An arginine on one of the target's strands lay against two helices of the starting minibinder, meeting an acidic side chain from each. The target was a peptidase A2 domain-containing protein from Candidatus Daviesbacteria, and the binder was 68 residues long.

Target sequence: MSVKFPYRKINLQNPFSSKQFILRPIIPLSIKYKDKALRFEALIDSGADFSIFPTEIARKLGIILKNSDHIVFAGAGGNIINGRKAEVFLEIGLRKIQAMVVFAPVENGILGQYGFFDLCKINFNLKNKIIEVEFV

Starting binder sequence: MSEYDKLYDEASEVIYKVKEAGGKNSPEYKALLKEAKELVEKVLAMPDLPEHVRAEKKILQEALKELQ

The predicted pose of the binder on its target:
Amino acid sequence: MSVKFPYRKINLQNPFSSKQFILRPIIPLSIKYKDKALRFEALIDSGADFSIFPTEIARKLGIILKNSDHIVFAGAGGNIINGRKAEVFLEIGLRKIQAMVVFAPVENGILGQYGFFDLCKINFNLKNKIIEVEFV
Amino acid sequence: MSEYDKLYDEASEVIYKVKEAGGKNSPEYKALLKEAKELVEKVLAMPDLPEHVRAEKKILQEALKELQ
């Protein structure tokens, strides 16, 4: 079963044009842990090794982030990210998947290779401004 | 969480319960499907703010169609 999302418009500041934007593959989701859920948004980023969410999300969901869950990896810009891994449910388009994600001191959510792409197939159709997500 | 987000999550949870309730002719399935339809109607009544809200509303409508 697949679901479709539109690309998100991101406005650009452009002194030569009053209306310029780019499209980014940002989609809505719910992050669920036990009885709690939080709605969020994330960039689908094939260049990210892991799905990453702000640590505040874990706090709001009541996830206890232990030092034993520490993970270090390189982010999309080559920066070293220190995070804590945890298992959550991600609900995207009425499909609930169990995923290992990383909570780290970042501002934005990212859906990466492990914890998203390893659970689904993605069609990026920028020409038609549609992202299609198929969970297998 | 916004009112939209709360209603969306509630609708989603009931839709999962319908899928788990066994056959379409069972009283449990029919009762849960009625609850799901009522919640989806509430979601559809919320403003169409960003375009992803429209996509999520469409996803809910298609799920109900498949369950009927």

That arginine was R39. Nearby, the target offered nonpolar residues such as P28 and L94, and charged ones such as R8, K32 and E91. All mutations were in the binder, and each candidate was made from and compared with the working design, the best so far. Every structure and effect described here is a model's prediction, plausible but untested.

## Candidate 1

The mutations were M to Y at position 1, D to E at 5 and A to F at 63. M1 had rested on target L38 and R39, D5 had paired with R39, and A63 had grazed L94. The candidate scored far below the starting design. No reliable binding arrangement emerged, leaving the cause unclear.

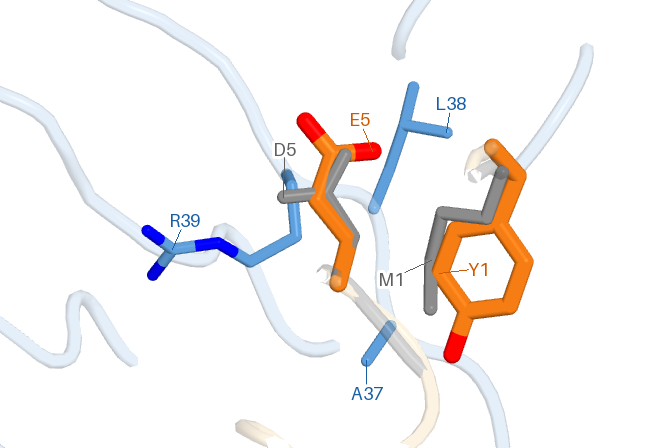
Positions 1 (M to Y) and 5 (D to E) overlaid on the earlier pose near target A37, L38 and R39, with old side chains gray, new ones orange and target residues blue. In every panel, a dashed line is a polar contact in that particular model; the text follows the consensus of the predictions, so the two can differ.

## Candidate 2

Three residues changed: M to L at position 1, D to S at 9 and H to R at 52. M1 had touched target L38 and R39, D9 had hydrogen-bonded to S30 while touching R39, and H52 had hydrogen-bonded to R8 while touching P28. Predicted affinity decreased. L1 lost steady contact and both hydrogen bonds disappeared. R52 paired with target E41 but approached R39, where repulsion may have offset that gain.

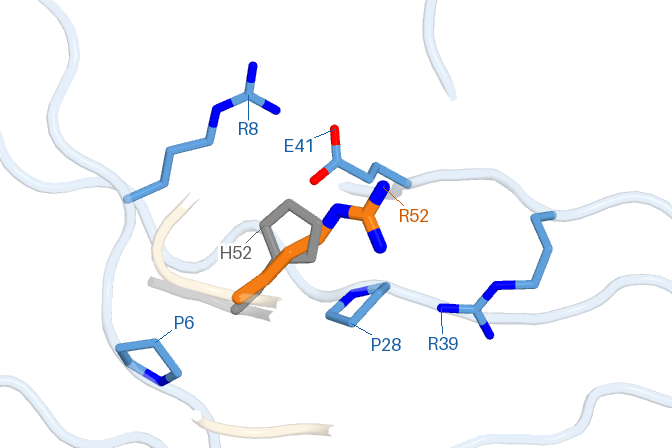
H to R at position 52, with target R8, P28, R39 and E41.

## Candidate 3

This combined D to Q at position 5, S to F at 12 and Y to D at 16. D5 had paired with target R39, S12 and Y16 had hydrogen-bonded to E91, and Y16 had also covered L94, R95 and K96. It was far inferior by the score and could not be placed confidently. Losing a salt bridge and putting an acid near E91 were both plausible costs.

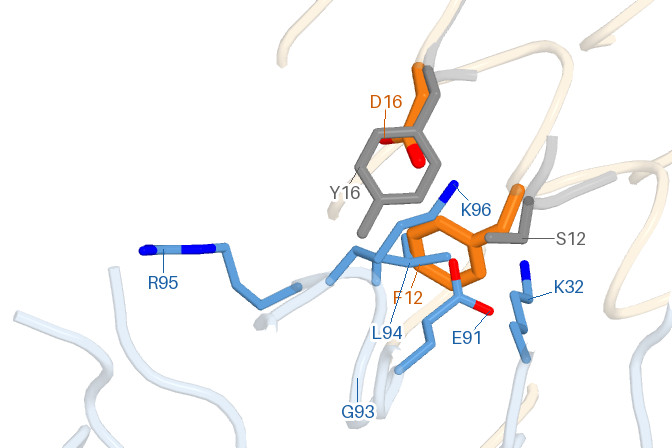
Positions 12 (S to F) and 16 (Y to D) overlaid on the earlier pose near target E91 and L94.

## Candidate 4

The sole mutation was Y to F at position 16, removing the hydroxyl from a residue that had hydrogen-bonded to target E91 and the backbone of L94, R95 and K96. Predicted affinity increased, and this became the working design. F16 still lay against E91, L94 and K96. Perhaps the hydrogen bonds had not repaid the cost of stripping water from the hydroxyl.

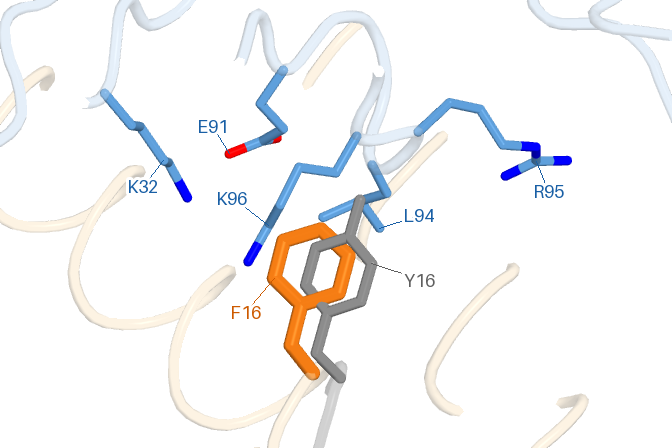
Y to F at position 16, with target E91, L94, R95 and K96.

## Candidate 5

Next came Y to S at position 8, D to W at 9 and F to Y at 16. Y8 and D9 had touched target R39, D9 also S30, and F16 the patch around L94. The result scored far below the working design, with no dependable pose. Since the starting design had tolerated Y16, suspicion fell mainly on the other two mutations.

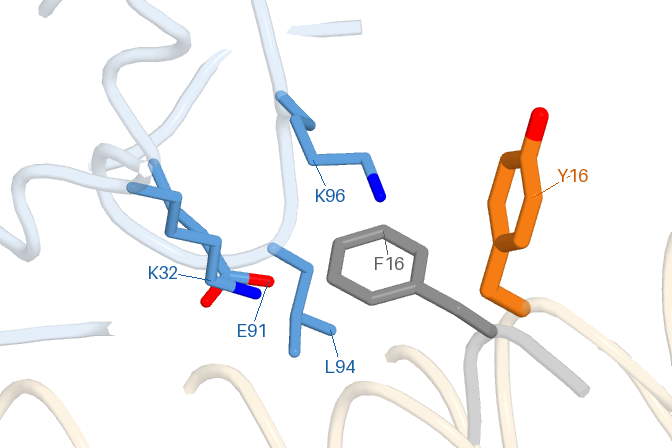
F to Y at position 16, with target E91, L94 and K96.

## Candidate 6

The third helix received H to D at position 52, A to E at 55 and E to Q at 56. H52 had bonded to target R8, A55 had brushed P6, and E56 had paired with R39. Predicted affinity fell steeply, and the binder's placement became uncertain. Neutral Q56 could not form a salt bridge, which may have contributed.

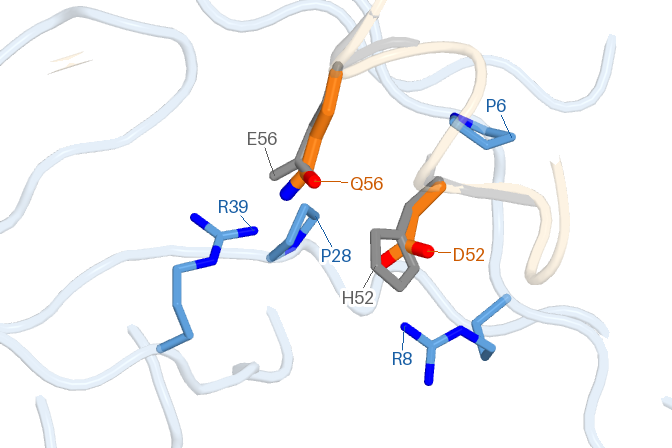
Positions 52 (H to D) and 56 (E to Q) overlaid on the earlier pose near target R8, P28 and R39.

## Candidate 7

D to E at position 5, alone this time, lengthened an acid paired with target R39. By the score, it was inferior. E5 still touched R39 but lost the salt bridge, although binder D9 gained one. The shorter acid apparently placed its charge better.

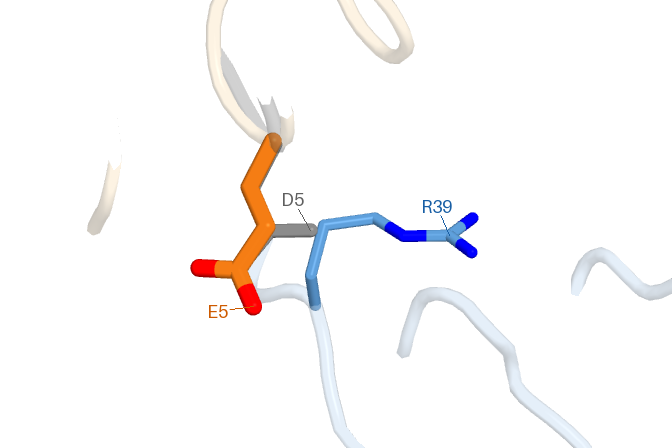
D to E at position 5, beside target R39.

## Candidate 8

The mutations were Y to W at position 8, S to V at 12 and H to D at 52, whose old residues had contacted target R39, E91 and R8, respectively. The candidate scored far lower. Without a trustworthy pose, the three effects could not be separated.

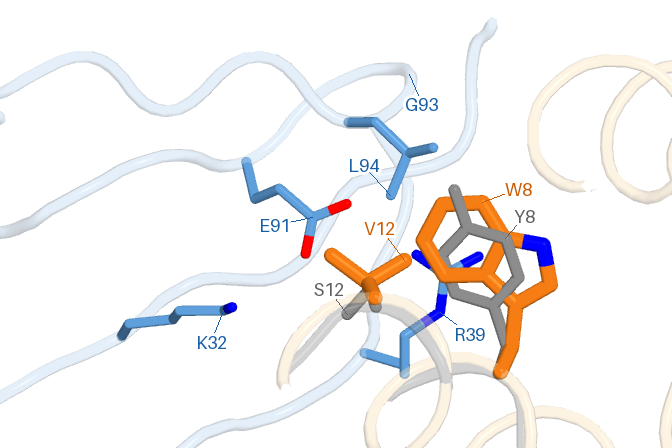
Positions 8 (Y to W) and 12 (S to V) overlaid on the earlier pose near target R39 and E91.

## Candidate 9

Y to W at position 8 accompanied E to Q at 56 and I to Y at 59. Y8 and E56 had met target R39, while I59 had nestled among V3, F5, G93 and L94. Predicted affinity decreased greatly, and no clear complex was modelled. Tyrosine may have been too bulky for the space at 59.

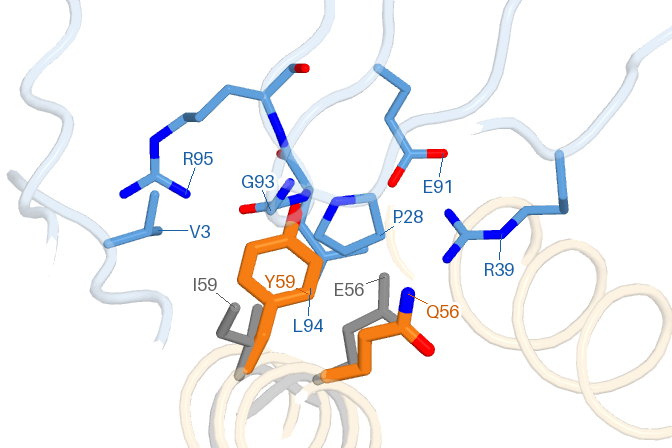
Positions 56 (E to Q) and 59 (I to Y) overlaid on the earlier pose near target V3, R39 and L94.

## Candidate 10

This tested Y to K at position 8, D to W at 9 and E to W at 66. Y8 and D9 had lain against target R39, and E66 had skimmed the target's M1. It proved far inferior by the score, with no settled placement. Charge repulsion from K8 or crowding by W9 could have been responsible.

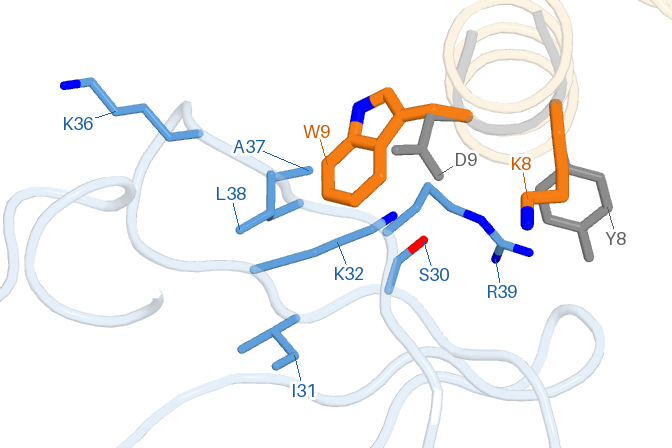
Positions 8 (Y to K) and 9 (D to W) overlaid on the earlier pose near target S30 and R39.

## Candidate 11

The mutations were K to R at position 19, Q to E at 61 and A to G at 63. K19 had sat near the like-charged target R95, Q61 had made no lasting contact, and A63 had grazed L94. The candidate scored above the working design and replaced it. R19 hydrogen-bonded to the backbone of target L94, and binder Y8 took over from S12 in bonding to E91. These bonds may have helped, though no mutation was isolated.

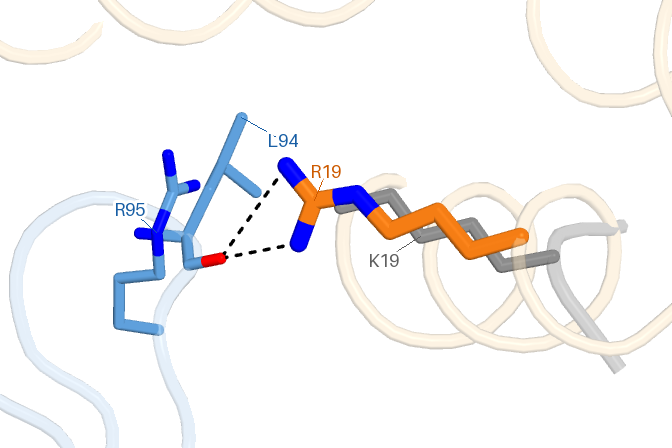
K to R at position 19, with target L94 and R95.

## Candidate 12

D to L at position 9 came with V to T at 18 and K to E at 58. Only D9 had contacted the target, touching S30 and R39 while lying near the acidic E91. This was superior by the score, and all three were carried forward. L9 lay against A37 and R39, though binder E13 lost its pairing with K96. Trading repulsion for nonpolar contact was a likely benefit, but the other mutations may have contributed.

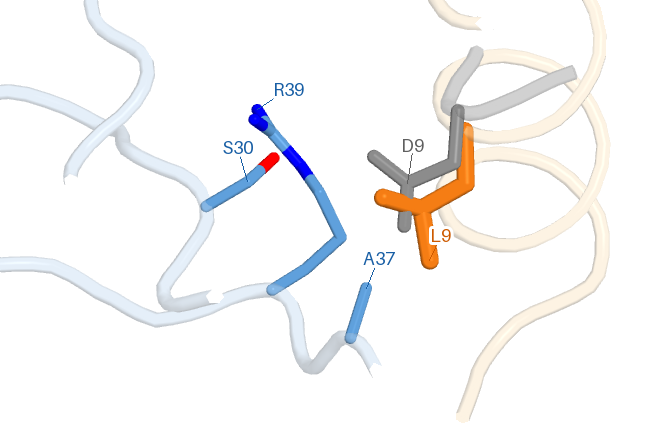
D to L at position 9, with target S30, A37 and R39.

## Candidate 13

S to K at position 12 replaced a residue only lightly touching target K32, E91 and L94. Predicted affinity dropped sharply. K12 paired with E91 and hydrogen-bonded to S30 and the G93 backbone, but binder M1 lost its contacts and Y8 its bond to E91. The long lysine probably disturbed the helix's fit, outweighing its own new contacts.

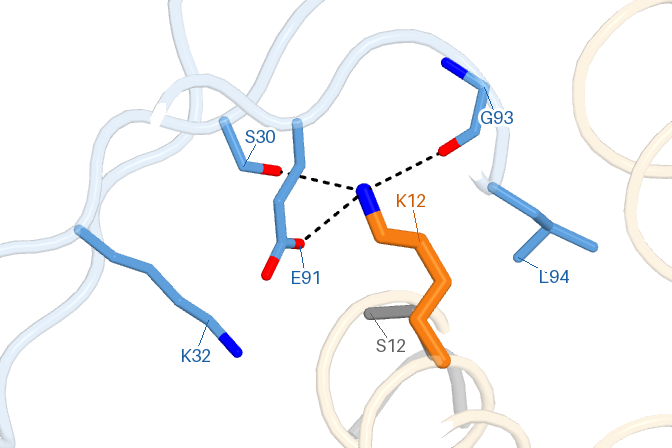
S to K at position 12, with target S30, E91 and G93.

## Candidate 14

The mutations were L to V at position 9, E to M at 51 and E to F at 66. L9 had covered target A37 and R39, while the glutamates had only brushed the target. The candidate scored below the working design. M51 and F66 settled against target P6 and M1, but V9 missed A37 and binder Y8 lost its bond to E91. Valine was possibly too short.

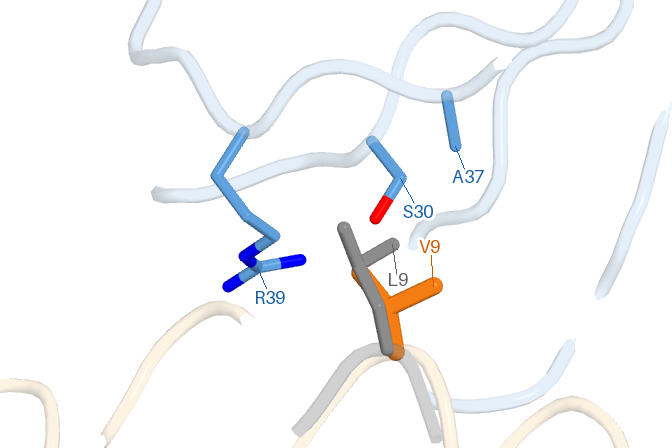
L to V at position 9, with target A37 and R39.

## Candidate 15

Here the changes were H to Q at position 52, E to Y at 56 and I to S at 59, whose old residues had engaged target R8, R39 and the L94 patch, respectively. The score placed it far below the working design, and the pose was unresolved. Losing both a salt bridge and nonpolar bulk offered a plausible explanation.

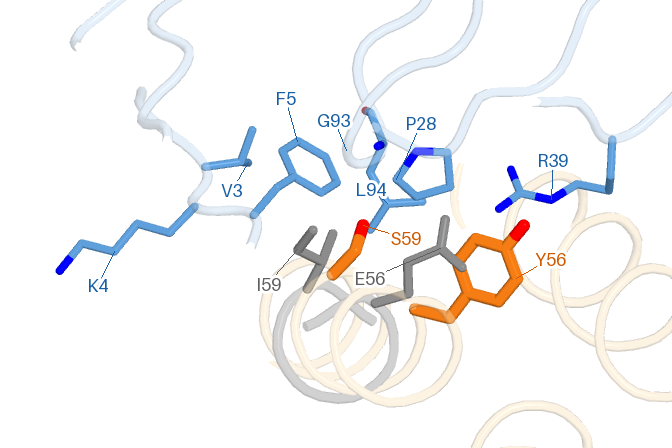
Positions 56 (E to Y) and 59 (I to S) overlaid on the earlier pose near target P28, R39 and L94.

## Candidate 16

M to R at position 1 joined E to N at 51 and E to M at 56. M1 had touched target L38 and R39, E51 had grazed P6, and E56 had contacted P28 and R39. Predicted affinity decreased markedly. R1 made no steady contact, and M56 kept P28 but lost the salt bridge, suggesting that weaker engagement of R39 was costly.

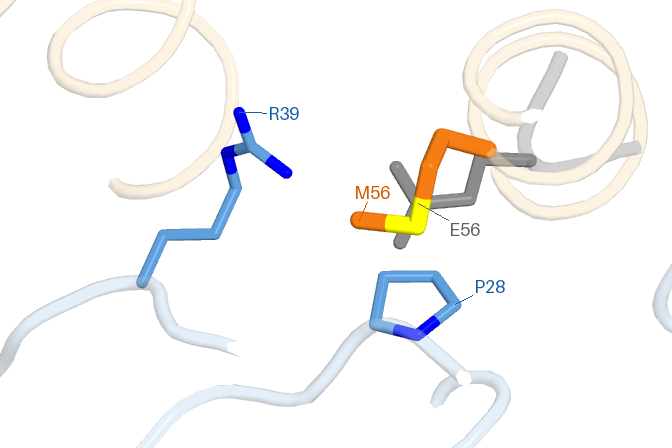
E to M at position 56, with target P28 and R39.

## What the predictions favored

Candidate 12 was the best overall, scoring far above the start with a confidently modelled interface. It carried the mutations from candidates 4, 11 and 12.

Final binder sequence: MSEYDKLYLEASEVIFKTREAGGKNSPEYKALLKEAKELVEKVLAMPDLPEHVRAEKEILEEGLKELQ

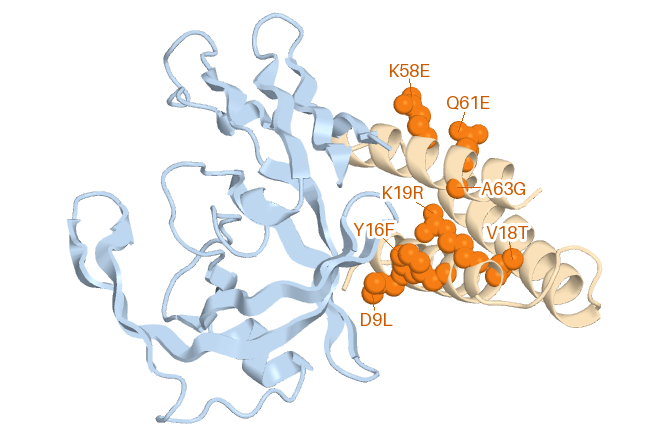
The final complex, with the target pale blue, the binder pale orange and side chains differing from the start as orange spheres.

The predictions favored surrounding target R39 with a short acid at binder position 5, glutamate at 56, and contacts from M1, Y8 and L9. Around target L94 they favored nonpolar side chains at 15, 16, 59 and 60, with phenylalanine preferred over tyrosine at 16. Polar support came from binder Y8, E13, R19 and H52, meeting target E91, K32, the L94 backbone and R8, respectively.

The clearest things to avoid were lengthening the acid at 5 and replacing the small serine at 12 with lysine. Candidates that altered positions 1, 8, 52, 56 or 59, or put tryptophan at 9, also always scored lower, though only in combinations, so those cautions were less certain.